# Mutations in a minibinder against a Bacillales STAS/SEC14 protein

The target is a STAS/SEC14 domain-containing protein from Bacillales.

Target sequence: MLTFIPSRDESTIAVEFSGTTTKEDAEKLEQYVKERFGENQEFNIFAKMHDVDGTTLMGMAYGMKFDAKRWSQFRKFAVVTDLKWLEAVTELGKFLPGLEARHFDKGEEEAAWAWLMD

Starting binder sequence: SLSEEELFYFRPYGEFVNRALMLLARARARGGDAEESRALREIIERIGRENPRVAELMRRVVEELEREQ

This is the structural model for those sequences.
């Protein structure tokens, strides 16, 4: 389930993931980005992730046609989790030009917000 | 290939993963940087320590993308 949570920065979308993410949840996020940032405003994501089903994550990676315009808007991705495999997934950001992705442990939310606002 | 029921979305994160795997597949198909390919494989191996199904799916996606080159 994906839930919007209060953001500390107008350019950052703050969400919390728990359990399985549905297609409906993903569509809510896409609509939110479109309404708040249109097609040209840059945005960041602050994502708290716990109890995430790995099959849910991988389904998106396989069948998705990528929207290159939306990708050009995405600047910083803060992933807050204690799940070691999601920490490793976040490190894939090393290979993606134009996006900075960083992992933070559950107790490091303040550091994540400081980094996003830097 | 995955069934429709196996496709779930957190689109920014899914797009993040998919783009990284596409870049790896292109590099391998072109005989690309061995160091970059090794680094990505090591990351996938780390993922598999806790979630072997995700790591297996990632490897299958890379292999399929590589063949499409």
């Amino acid at each position: 389930m994906l839930t919007f949570i209060p953001s500390r920065d107008e350019s950052t979308i703050a969400v919390e993931f728990s359990g399985t993410t549905t297609k409906e949840d993903a569509e809510k996020l896409e609509q939110y980005v479109k309404e708040r940032f249109g097609e040209n405003q840059e945005f960041n994501i602050f994502a708290k992730m716990h109890d995430v089903d790995g099959t849910t994550l991988m389904g998106m990676a396989y069948g998705m046609k990528f929207d290159a315009k939306r990708w050009s808007q995405f600047r910083k991705f803060a992933v807050v989790t204690d799940l070691k495999w999601l920490e490793a997934v976040t490190e894939l950001g090393k290979f993606l030009p134009g996006l900075e992705a960083r992992h933070f442990d559950k107790g490091e939310e303040e550091a994540a917000w400081a980094w996003l606002m830097d | 290939s995955l069934s429709e029921e196996e496709l779930f979305y957190f689109r920014p994160y899914g797009e993040f993963v998919n783009r990284a795997l596409m870049l790896l597949a292109r590099a391998r198909a072109r005989g690309g940087d061995a160091e970059e390919s090794r680094a990505l494989r090591e990351i996938i191996e780390r993922i598999g320590r806790e979630n072997p199904r995700v790591a297996e799916l990632m490897r299958r996606v890379v292999e399929e993308l590589e063949r499409e080159q």

Every structure and every effect on binding described here is computed rather than measured.

## The loop before helix 1 and the helical contacts

Does F8N leave binding intact? No, it is predicted to impair binding severely relative to the parent sequence, the best design so far, which here is the starting binder. The binder's Phe8 only grazes target Gly59 and Met60, yet with asparagine there the binder cannot be placed reliably. Such light contacts do not explain so large a loss.

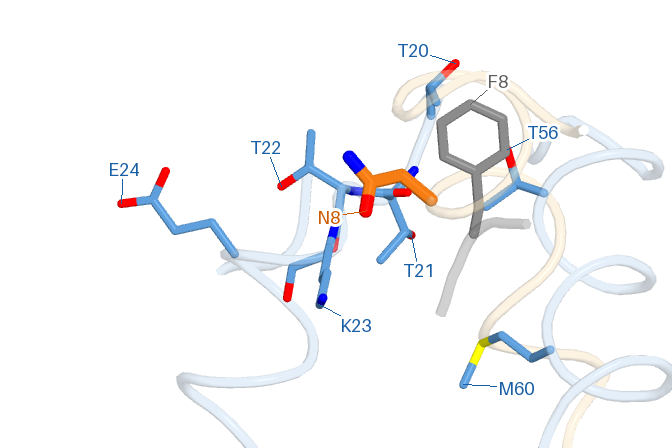
F8N laid onto the parent's pose near target Thr21, Lys23 and Met60, with the old side chain gray, the new one orange and target residues blue. The close-ups each come from a single predicted structure, whose polar contacts are dashed; the text follows the consensus of the predictions, so the two can differ.

How does the R11S design bind compared with the parent sequence? It is predicted to bind about equally, so the parent stays. The binder's Arg11, in helix 1, forms a salt bridge with target Glu30 and touches Met64, whereas serine only brushes Met60. Binder Phe10 also loses some contacts, while binder Phe16 and Leu23 gain target Phe77 and Leu96, respectively, which may compensate.

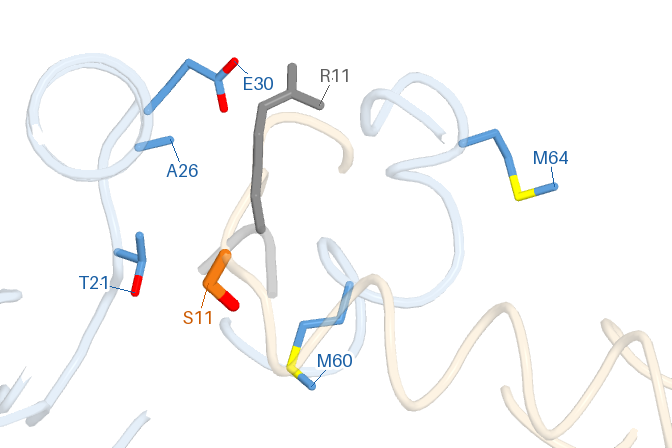
R11S beside target Glu30, Met60 and Met64.

Might the F8S design be expected to bind more poorly? Yes, far poorer binding is expected, and no dependable complex emerges. Serine, like asparagine, replaces the binder's aromatic ring near target Gly59 and Met60 with a small polar group. The shared result suggests that this loop position needs hydrophobic bulk.

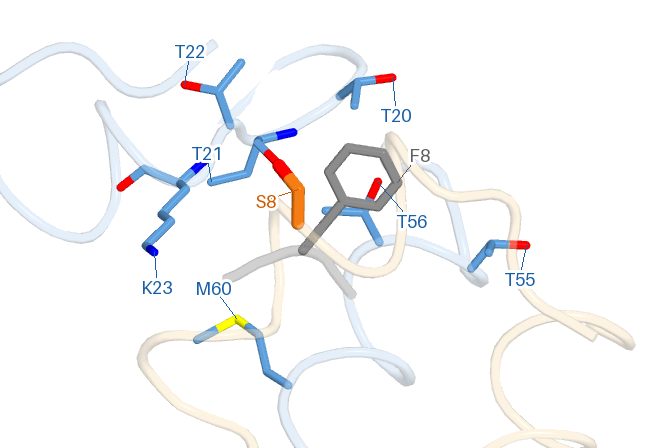
F8S overlaid on the parent's pose, near target Thr21, Thr56 and Met60.

Is complex formation favoured or disfavoured by F10L/N18A/A39E? It is predicted to be disfavoured. In the parent sequence, binder Phe10 fills a hydrophobic pocket lined by target Leu2, Val15, Phe17, Leu29 and Phe77, among others. Binder Asn18 hydrogen-bonds to the backbone of target Met64, and binder Ala39 touches target Phe95. The new contacts are uncertain, and this design alone cannot apportion the loss.

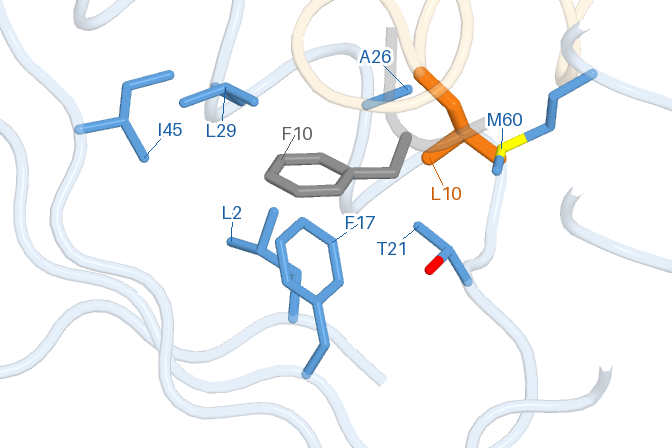
F10L, from the triple mutant, among target Leu2, Phe17, Leu29 and Ile45.

Which binds more tightly, the F10M design or the parent sequence? The parent does, according to the prediction, and the variant has no well-defined placement. Methionine is hydrophobic, but its flexible chain probably fills the space among target Val15, Phe17 and Leu29 less well than a flat, rigid ring.

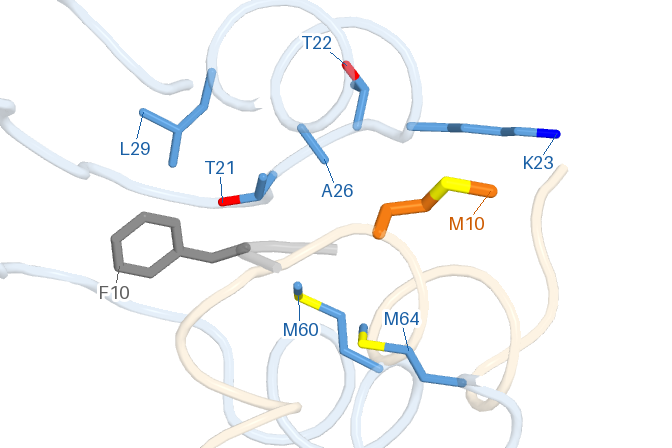
F10M overlaid on the parent's pose, near target Ala26, Leu29 and Met60.

Does L2W/F16L/E64R leave binding intact? No, predicted binding is much weaker, and the bound arrangement is unresolved. The binder's Phe16 normally nestles among target Trp71, Val89, Leu92, Leu96 and Leu99. Binder Leu2 and Glu64 both meet target Tyr62, the latter through a hydrogen bond. Shrinking Phe16 is a plausible cause, but the mutations are not separated.

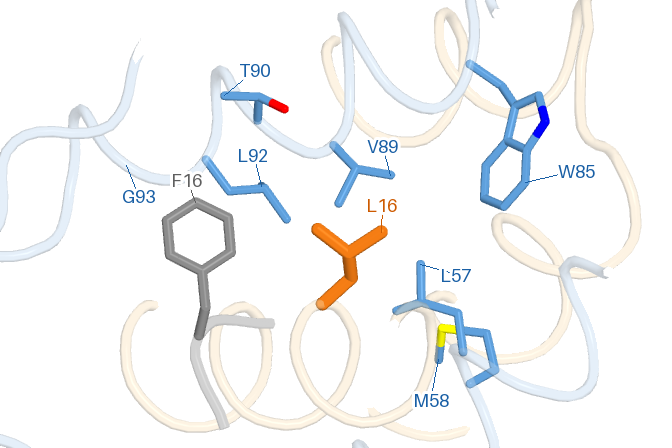
F16L overlaid on the parent's pose, near target Val89, Leu92 and Gly93.

How does the E6Q/P12V/R53L design bind compared with the parent sequence? It is predicted to bind more weakly, with no trustworthy pose. Binder Glu6 and Arg53 only skim the target near Thr55, while binder Pro12 rests against target Leu29, Ile45 and Phe74. Proline may both fit this surface and shape the start of helix 1, although any of the mutations could contribute.

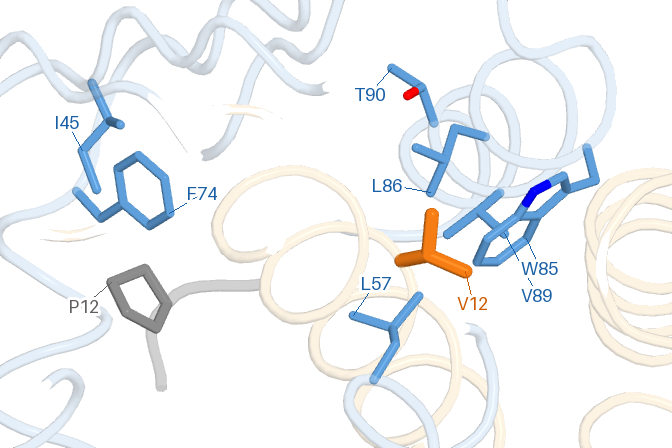
P12V overlaid on the parent's pose, near target Ile45, Leu57 and Phe74.

Might F10L alone be expected to weaken binding? Yes, poorer binding is expected, and the leucine's contacts cannot be assigned with confidence. Leucine probably underfills the target pocket that runs from Leu2 and Val15 to Phe77. This mutation could thus account for the F10L/N18A/A39E result, though that does not show its companions to be harmless.

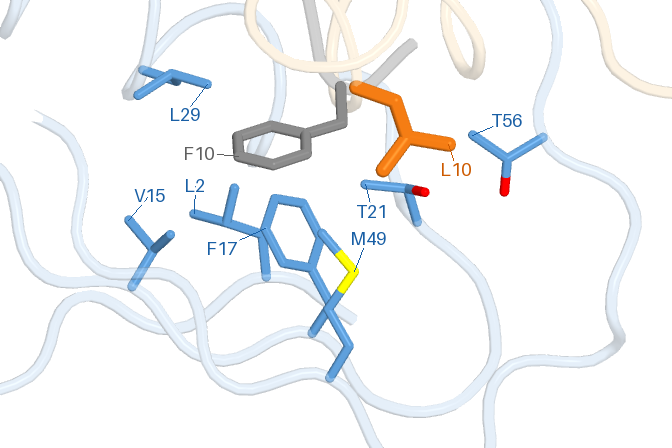
F10L among target Leu2, Val15, Phe17, Leu29 and Met49.

## Helices 2 and 3 beside the target's aromatic residues

Is complex formation favoured or disfavoured by A39K? Neither; predicted formation is essentially unaffected, and the starting binder remains the parent sequence. Both alanine and lysine at this helix 2 position touch target Phe95. Lysine's hydrocarbon stem can presumably lie against the ring while its charge stays in water.

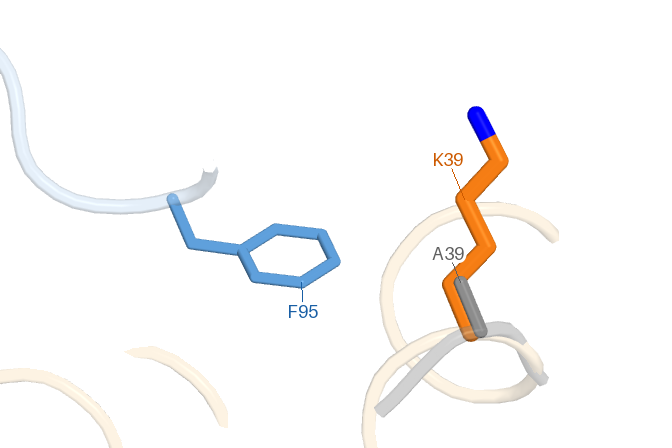
A39K beside target Phe95.

Which binds more tightly, the V61M design or the parent sequence? The V61M design is predicted to, and it becomes the parent sequence. Valine in binder helix 3 contacts target Tyr62, and the longer methionine reaches target Ala61 as well. Elsewhere, binder Arg11 gains target Ala26, while binder Pro12 loses target Phe74 and binder Asn18 loses its hydrogen bond. The added nonpolar reach may outweigh those losses.

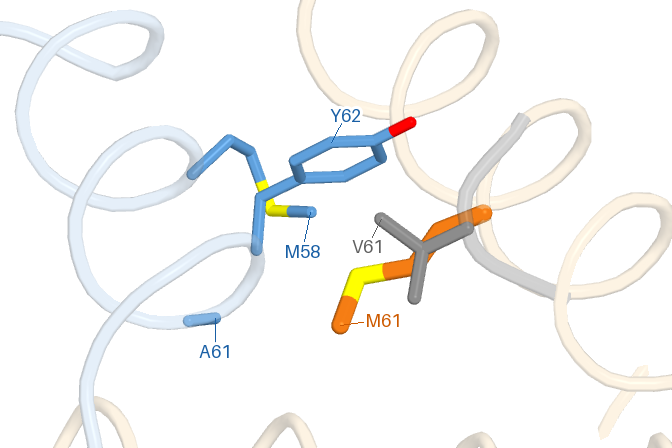
V61M beside target Met58, Ala61 and Tyr62.

## The junction of the loop and helix 1

Does F8E leave binding intact? No, it greatly impairs predicted binding and leaves the pose uncertain. In the current parent's model, binder Phe8 lies against target Phe17, Met49, Thr56, Leu57 and Met60, with a backbone hydrogen bond to Thr56. A charge would probably be costly in these largely nonpolar surroundings, and a need for hydrophobic bulk would also explain F8N and F8S.

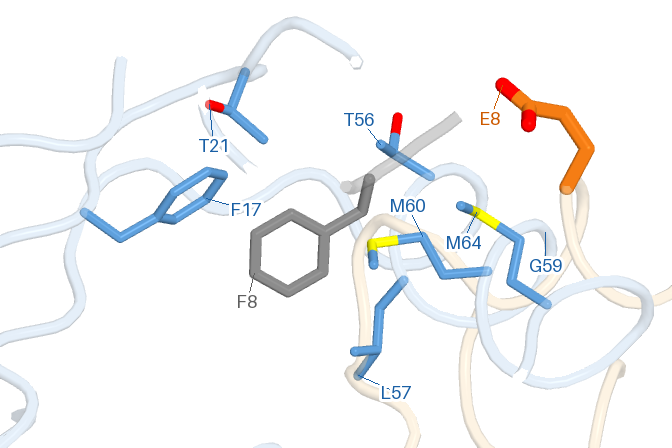
F8E overlaid on the parent's pose, near target Phe17, Thr56, Leu57 and Met60.

How does the R11A design bind compared with the parent sequence? Its modelled binding is much the same, and the mutation is not kept. Alanine retains contact with target Phe66 but gives up Ala26, Met64 and the Glu30 salt bridge. As with R11S, the ion pair appears dispensable, perhaps because water solvates the separate charges about as well.

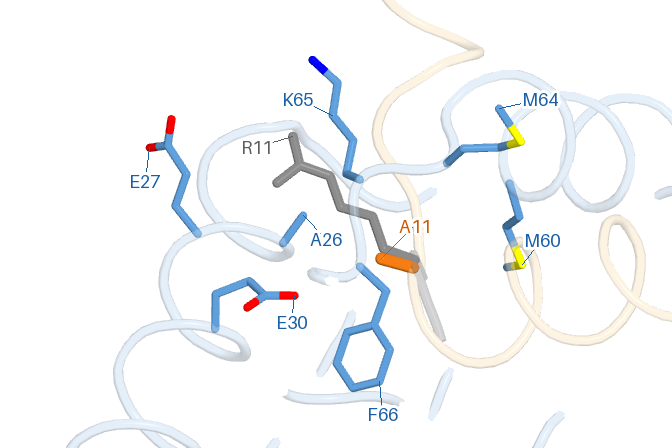
R11A near target Ala26, Glu30, Met64 and Phe66.

## The faces of helices 1 and 2

Might the Y13L/E36A/I47V design be expected to bind more poorly? No; it is predicted to bind far better, and it becomes the parent sequence, with V61M retained. Binder Leu13 keeps the tyrosine's contacts with target Met49, Leu57, Phe77 and Leu86, but loses Val89 and the hydrogen bonds to Thr90 and the Leu86 backbone. Binder Ala36 scarcely reaches target Phe95, and binder Val47 keeps target Ala88 but loses Val89.

Meanwhile, binder Glu15, Phe16 and Val17 gain target Met64, Phe77 and Leu57, respectively, though binder Phe10 and Arg11 shed some contacts. Smaller side chains may let helix 1 settle more snugly, but no single mutation can be credited.

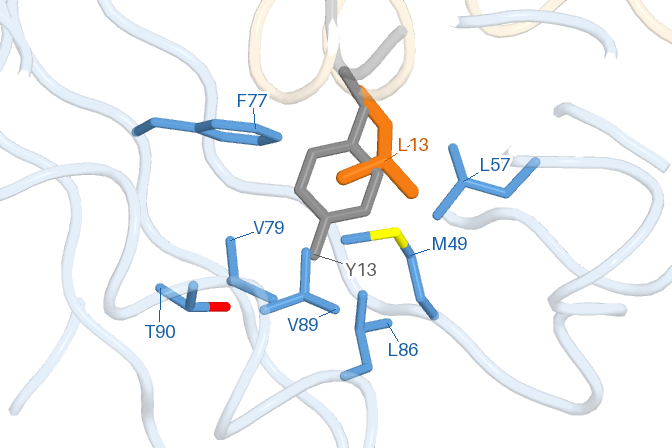
Y13L among target Met49, Leu57, Phe77, Leu86 and Thr90.

Is complex formation favoured or disfavoured by L24P? It is disfavoured in the prediction. Proline touches target Phe95 as leucine does, but it lacks the amide hydrogen that a helix uses for bonding and probably distorts helix 1. Contacts do shift: binder Phe16 loses target Val89, binder Val17 loses target Leu57, and binder Glu15 trades target Met64 for Phe66.

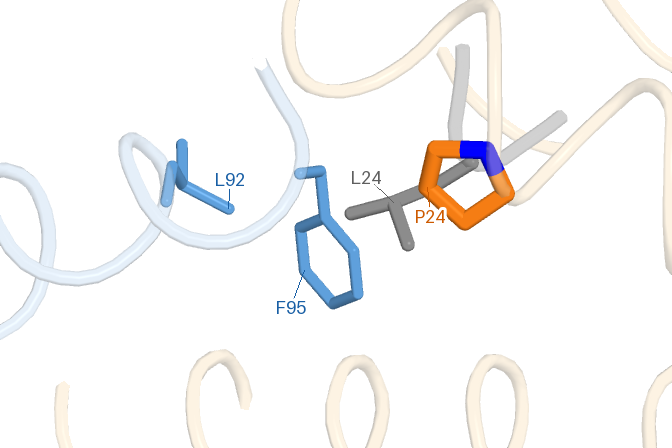
L24P beside target Leu92 and Phe95.

Which binds more tightly, the R46Y design or the parent sequence? The parent does, by a wide predicted margin, and the variant cannot be positioned convincingly. The binder's Arg46, in helix 2, touches target Ala88 and forms a salt bridge with Glu91. Tyrosine removes the charge and adds a rigid ring, either of which might be responsible.

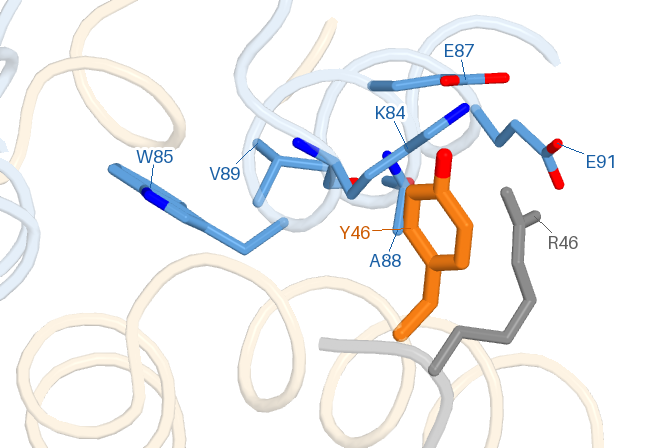
R46Y overlaid on the parent's pose, near target Glu87, Ala88 and Glu91.

## The loop and its hydrophobic pocket

Does F10I leave binding intact? No, it is predicted to impair binding. Isoleucine meets target Thr21 and Met60 instead of the pocket around Leu2, Val15 and Phe17, and binder Arg11 loses its salt bridge. With methionine and leucine also falling short, the pocket seems to need phenylalanine's size and shape as well as its hydrophobicity.

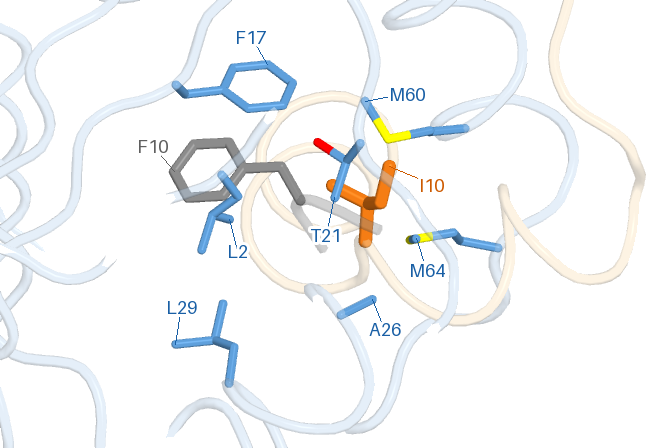
F10I near target Phe17, Thr21, Leu29 and Met60.

How does the Y9S design bind compared with the parent sequence? It is predicted to bind more tightly, and the mutation is kept. The binder's Tyr9 touches target Thr21, whereas serine sits against Thr56, Leu57 and Met60. Binder Phe8 now meets target Thr21 and forms a backbone hydrogen bond with it, and binder Leu7 reaches target Thr20. The small residue may allow a better loop arrangement, offsetting contacts lost by binder Val17 and Met61.

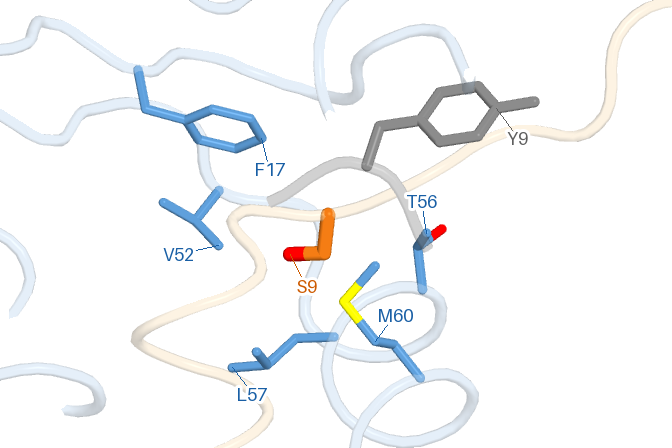
Y9S near target Thr56, Leu57 and Met60, with the earlier binder laid onto the new pose.

## The interface as a whole

The best design overall carries Y9S/Y13L/E36A/I47V/V61M and is predicted to bind far better than the starting binder, with a confidently modelled interface.

Final binder sequence: SLSEEELFSFRPLGEFVNRALMLLARARARGGDAEASRALREIIERVGRENPRVAELMRRMVEELEREQ

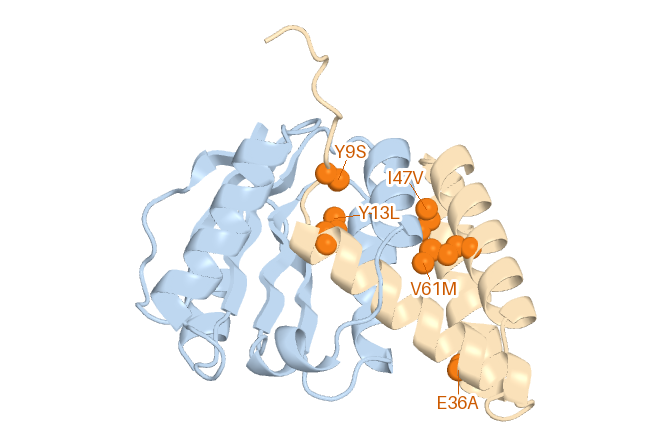
The final complex, with the target pale blue, the binder pale orange and side chains that differ from the start as orange spheres.

The predictions favour a binder that presents phenylalanines to this target's hydrophobic surfaces. Binder Phe10 fills the pocket around target Phe17 and Leu29, and aliphatic replacements fare worse. Binder Phe8 shifts between models, but every polar replacement tried is very costly. Binder Phe16 lies among target Phe77, Val89, Leu92 and Leu96 and looks like another anchor, although it is never mutated alone.

Around these, the predictions favour a small serine at binder position 9, a long nonpolar methionine at 61, and Leu13, Ala36 and Val47 as a set. Arginine is preferred to tyrosine at 46, even though its salt bridge is absent from the final model, while positions 11 and 39 tolerate the changes tried. The changes to avoid are polar residues at 8, loss of the ring at 10, and proline within helix 1 at 24.